Scientist: The target is an outer membrane lipoprotein-sorting protein from Rufibacter, and the binder is a nanobody.

Target: MRLILFLLLFSGSLLSLKCQQNAPATENSTADPKAAAIAQNVMEALGGQEGWDNTRYLAWTFNNQYHVWDKKTNDLRYERGDSLVVIYNLDNKEGQVFLRGTQVTDTATANPILRRMYPAWANNSYWLLMPYKLQDPGVTLAYVGEGKTQAGAPAEILQMTFSKVGVTPENKYLVAVDKQSNLITEWSYFSKYTDDTATFTRPWTNYQRYGDILLSSGRSTDPADRVNIRDIAVPASLPAEVFKSPTPLDRSRIK

Starting design: EVQLVESGGGLVQPGGSLRLSCAASGFTFSSYLMSWVRQAPGKGLEWIGRIRHDGNTDYNPSLKSLVTISRDNSKNTLYLQMNSLRAEDTATYYCARVDDYFEEERTKLGNLDYWGQGTTVTVSS

Numbering runs sequentially along each chain, without an antibody scheme. How does the design sit?

Colleague: The structures and binding effects are all computed, not measured. The nanobody leans on its CDR3 loop, whose acidic side chains pair with target Arg2, Arg116 and Arg226. Its framework also contributes, with Leu45, Tyr94, Trp115 and Gly116 meeting a patch formed by target Ser83, Leu99 and Arg100.

Scientist: Each step edits the best design so far, the baseline. Binder Leu109 rests against target Leu99 and Thr109. Is L109G deleterious to binding?

Colleague: Yes, it is predicted to be deleterious, so leucine stays. No reliable pose emerges. Glycine probably both removes hydrophobic contact and makes the loop floppier.

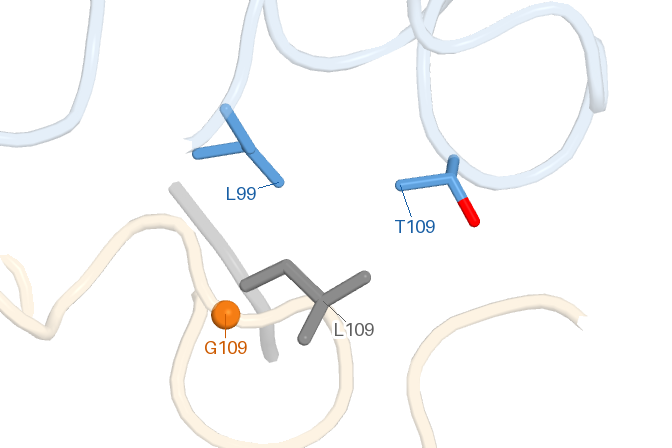
L109G beside target Leu99 and Thr109, with the old side chain gray, the new residue orange and target residues blue. Dashes in these pictures mark polar contacts in a single prediction; the text follows the consensus of the predictions, so the two can differ.

Scientist: Binder Ser31, in CDR1, has no stable contact, while Tyr101 lies against target Leu5, Asn63 and Arg226. Say what S31D and Y101D together do to the interaction.

Colleague: They loosen the modelled interaction, and neither is kept. The binder cannot be placed with confidence. Losing the aromatic ring is a plausible cause, but this step cannot separate the edits.

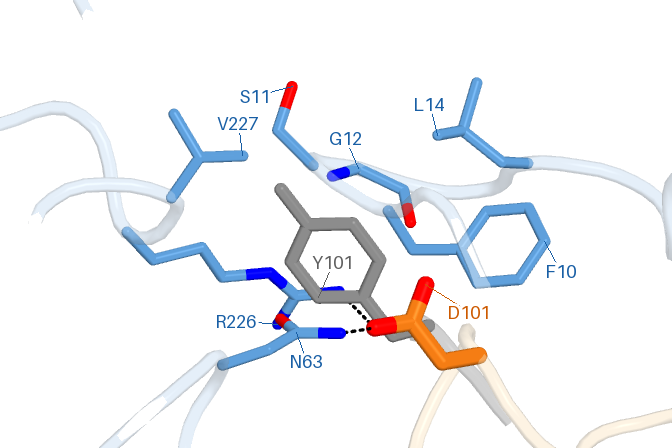
Y101D, with target residues including Phe10, Asn63 and Arg226.

Scientist: Binder Arg106, in CDR3, has no regular partner. Relative to the baseline, is R106E a tighter or a looser binder?

Colleague: Tighter, by prediction, and it becomes the baseline. Glu106 finds no regular partner either, while binder Asp100 loses its salt bridge to target Arg226 and binder Phe102 leaves target Arg80. The contacts don't explain the gain, though an acid may suit this arginine-rich surface better.

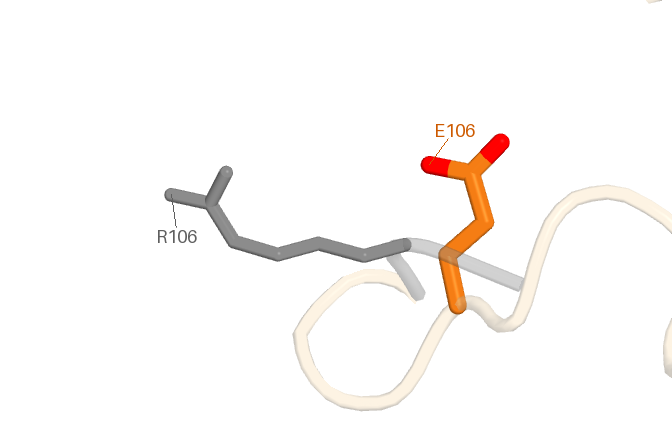
R106E, with no target residue near enough to draw.

Scientist: Binder Thr107 now touches Pro112 and Ile113 on a target helix. Does T107S reduce affinity?

Colleague: No, predicted affinity seems steady, and the baseline keeps threonine. Serine, a methyl group smaller, touches only Pro112, while binder Glu106 gains a salt bridge to target Arg115. The loss and gain may cancel.

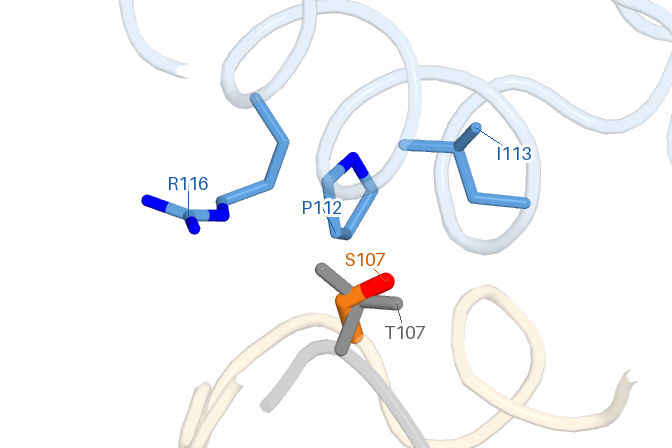
T107S near target Pro112, Ile113 and Arg116.

Scientist: Binder Leu33, in CDR1, makes no lasting contact, and Thr107 still sits on that helix. Explain what L33S with T107S does to binding.

Colleague: The pair enhances computed binding, and both carry forward. Ser33 makes no lasting contact, and in a shifted pose Ser107 only grazes target Thr109, Pro112 and Ile113. Binder Phe102 regains target Arg80, and binder Glu106 meets target Pro112 and pairs with Arg115. Since T107S alone is neutral, L33S appears to help indirectly, at least alongside Ser107.

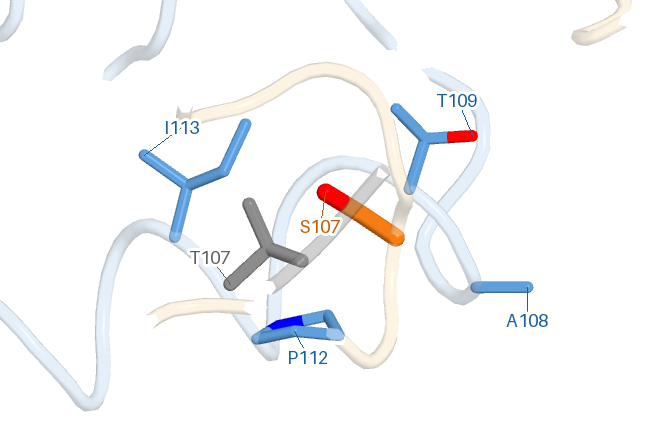
T107S near target Thr109, Pro112 and Ile113, with the old binder laid onto the new pose.

Scientist: Binder His53, in CDR2, has no consistent contact. In your view, is H53Y a gain or a loss?

Colleague: Seemingly a loss in predicted binding, so it is dropped. The larger ring finds no consistent partner either, leaving the result unexplained.

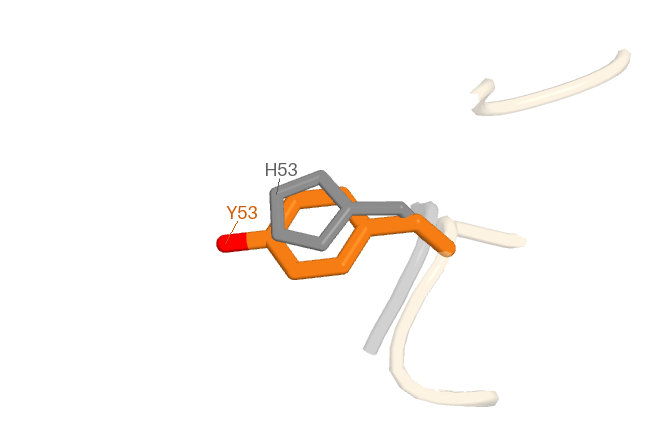
H53Y, with no target residue close enough to show.

Scientist: Binder Glu103, in CDR3, also lacks a stable contact. Is E103D deleterious?

Colleague: Yes, the prediction is unfavorable, and glutamate stays. Aspartate has no stable contact either, but the pose moves. Binder Asp99 loses its hydrogen bond to target Asn64, and binder Glu106 leaves target Pro112 and Arg115. With charge unchanged, side-chain length may matter to the loop's shape.

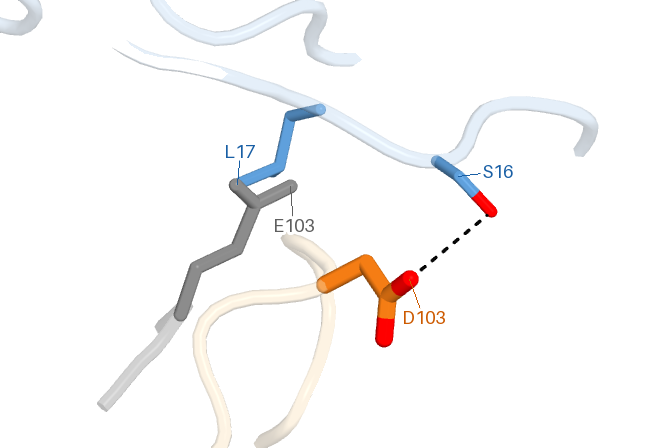
E103D near target Ser16 and Leu17, with the old binder overlaid on the new pose.

Scientist: Binder Asp99 hydrogen-bonds to target Asn64 and forms a salt bridge with Arg226. What does D99M do to the interaction?

Colleague: It greatly loosens the modelled interaction, so aspartate remains. There is no dependable pose to inspect. Methionine is uncharged and cannot pair with arginine, which probably costs the loop an anchor.

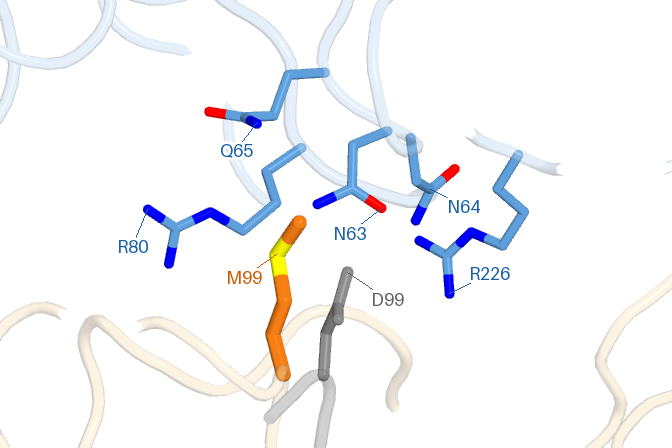
D99M among target residues including Asn64, Arg80 and Arg226.

Scientist: Back to binder His53, still without a steady partner. Is H53K tighter or looser than the baseline?

Colleague: Much tighter, as computed, and it is the new baseline. Lys53 has no steady partner either. The pose shifts, parting binder Tyr101 from target Leu5 and binder Leu109 from target Thr109. These contacts don't reveal why lysine helps where tyrosine hurts.

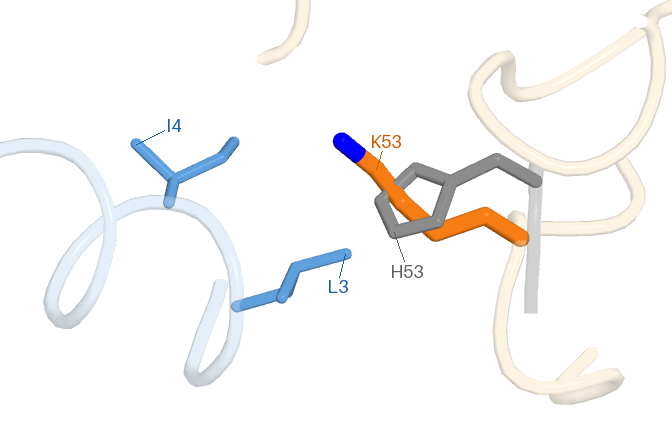
H53K with target Leu3 and Ile4.

Scientist: Binder Tyr101 now lies against target Asn63 and Arg226. Does Y101Q reduce affinity?

Colleague: Yes, expected affinity decreases, and tyrosine is retained. Glutamine touches target Leu5 and Asn63 but loses Arg226. A flat ring probably fits against that arginine better, which also agrees with the earlier variant containing Y101D.

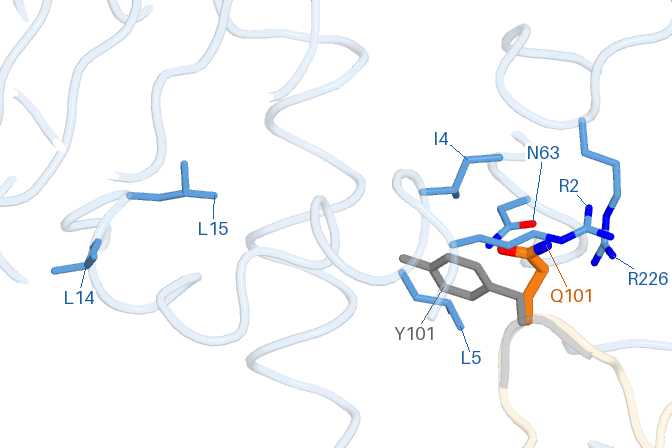
Y101Q, with target residues including Leu5, Asn63 and Arg226.

Scientist: Binder Asp113, in CDR3, shares a backbone-to-backbone hydrogen bond with target Asp82. Explain what D113H does.

Colleague: It severely impairs predicted binding and is not kept. No trustworthy pose results. Histidine could make the same backbone bond, so the side chain probably matters, perhaps because a small acid suits the space near target Arg80.

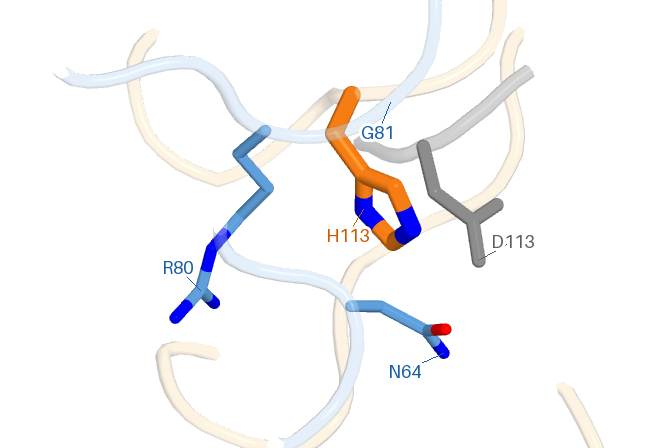
D113H near target Asn64, Arg80 and Gly81.

Scientist: Binder Glu103 still holds nothing on the target consistently. Would you call E103V a gain or a loss?

Colleague: A large predicted loss, so the baseline stands. Valine just brushes target Leu3, and the pose changes. Binder Asp113 gains contacts with target Asn64 and Arg80, and binder Tyr114 with target Gly81, while binder Asp99 loses its bond to Asn64. Since aspartate also falls short, glutamate's length and charge may both support the loop.

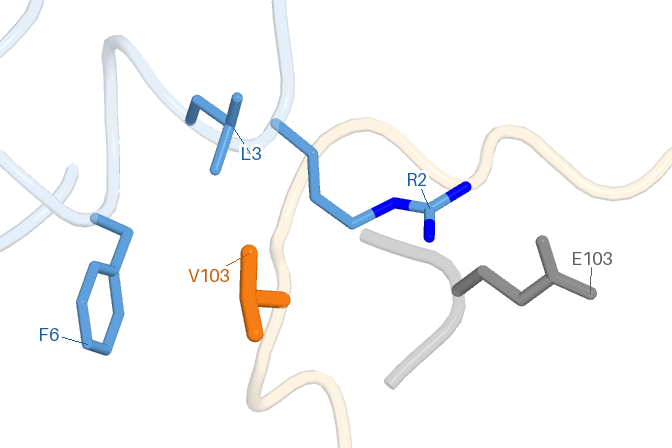
E103V near target Arg2, Leu3 and Phe6, with the old binder superposed on the new pose.

Scientist: Next door, binder Glu104 only skims target Met1. Is E104D deleterious?

Colleague: Yes, computed binding weakens, so glutamate stays. The shorter aspartate has no persistent contact. Reach may matter, although so faint a touch is a thin explanation.

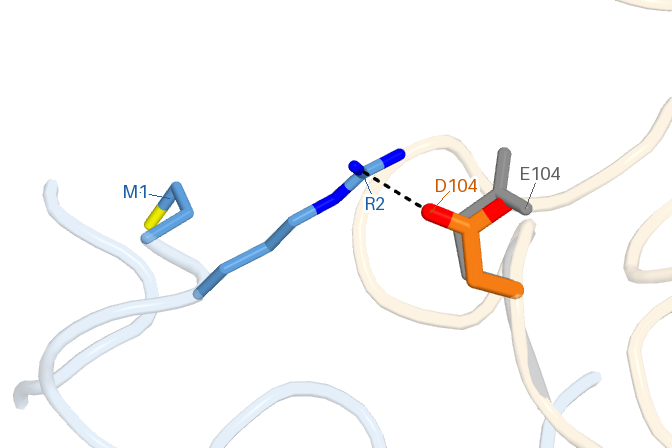
E104D with target Met1 and Arg2.

Scientist: Binder Ser107 now rests on target Ile113. Say what S107T does to the interaction.

Colleague: It loosens the predicted interaction, and serine stays. Threonine still meets Ile113, and binder Leu109 even regains target Thr109, so contacts don't account for it. The two residues tie earlier, which suggests the preference depends on the other edits.

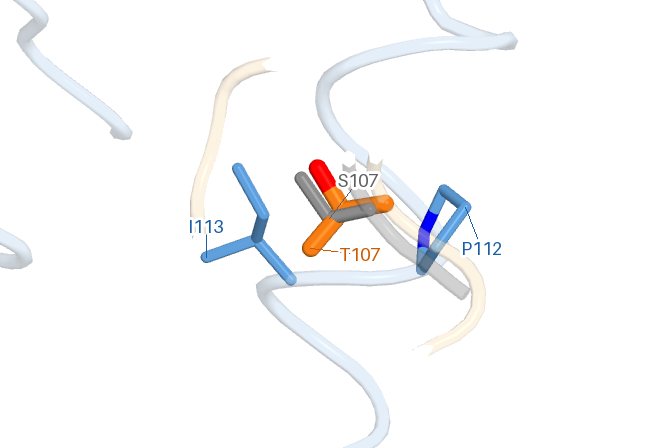
S107T beside target Pro112 and Ile113.

Scientist: Binder Gly110, in CDR3, hydrogen-bonds through its backbone to target Arg80. Is G110F tighter or looser than the baseline?

Colleague: Tighter in the prediction, and it carries forward. Phenylalanine keeps that bond and nestles against target Tyr78, Leu84, Ile113 and Arg116, probably filling a largely hydrophobic space between strands and helix.

The pose also shifts. Binder Tyr94 gains a hydrogen bond to target Arg100, and binder Tyr114 meets target Gly81. Binder Asp99 replaces binder Glu105 as the salt-bridge partner of target Arg80 and gives up its bond to target Asn64, so that bond appears dispensable here.

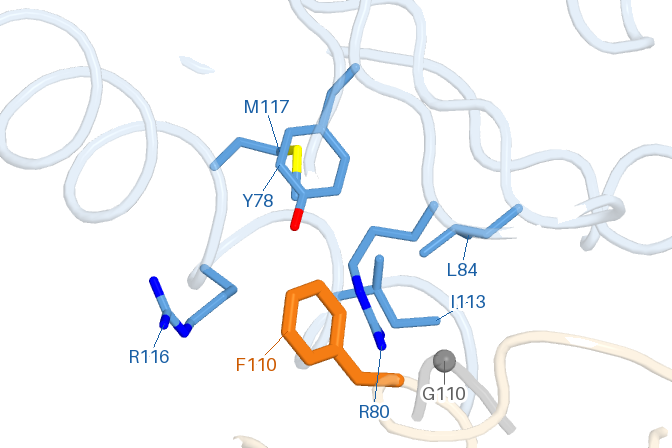
G110F among target Tyr78, Arg80, Leu84, Ile113, Arg116 and Met117.

Scientist: Which design ranks best overall?

Colleague: The one carrying L33S, H53K, R106E, T107S and G110F. It is predicted to bind far better than the start, with a confidently modelled interface.

Its sequence is: EVQLVESGGGLVQPGGSLRLSCAASGFTFSSYSMSWVRQAPGKGLEWIGRIRKDGNTDYNPSLKSLVTISRDNSKNTLYLQMNSLRAEDTATYYCARVDDYFEEEESKLFNLDYWGQGTTVTVSS

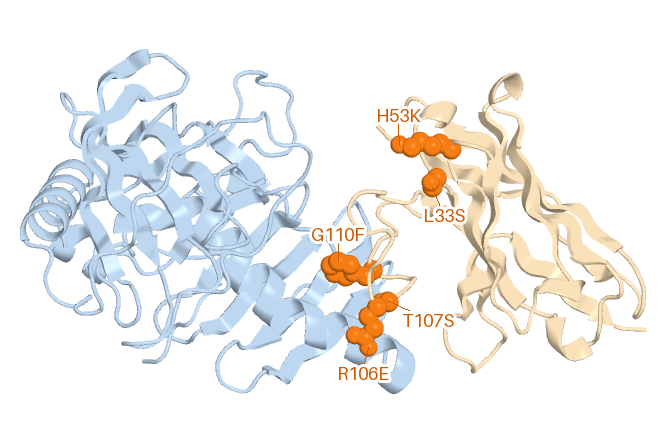
The whole final complex, with the target pale blue, the binder pale orange and side chains that differ from the start as orange spheres.

Scientist: So what does this target want from a binder?

Colleague: The predictions favor a CDR3 that meets the target's arginines with acids and aromatic rings. Binder Asp99 pairs with target Arg80 and Arg226, Glu105 with target Arg116, and Glu106 with target Arg115. Binder Tyr101 lies on target Arg226, Phe102 on target Gln65 and Arg80, and Phe110 on the patch around target Tyr78 and Leu84. Binder Asp113 and Tyr114 hold the target loop at Asp82, while the framework covers target Ser83, Leu99 and Arg100.

They also favor binder Lys53, Glu103, Glu104 and Ser33 with Ser107, although direct contacts explain little there. The costliest edits put methionine at 99, valine at 103 or histidine at 113, and stripping Leu109 or removing the ring of Tyr101 is also disfavored. Avoid assuming that a residue without contacts is free to change, or that aspartate can stand in for glutamate.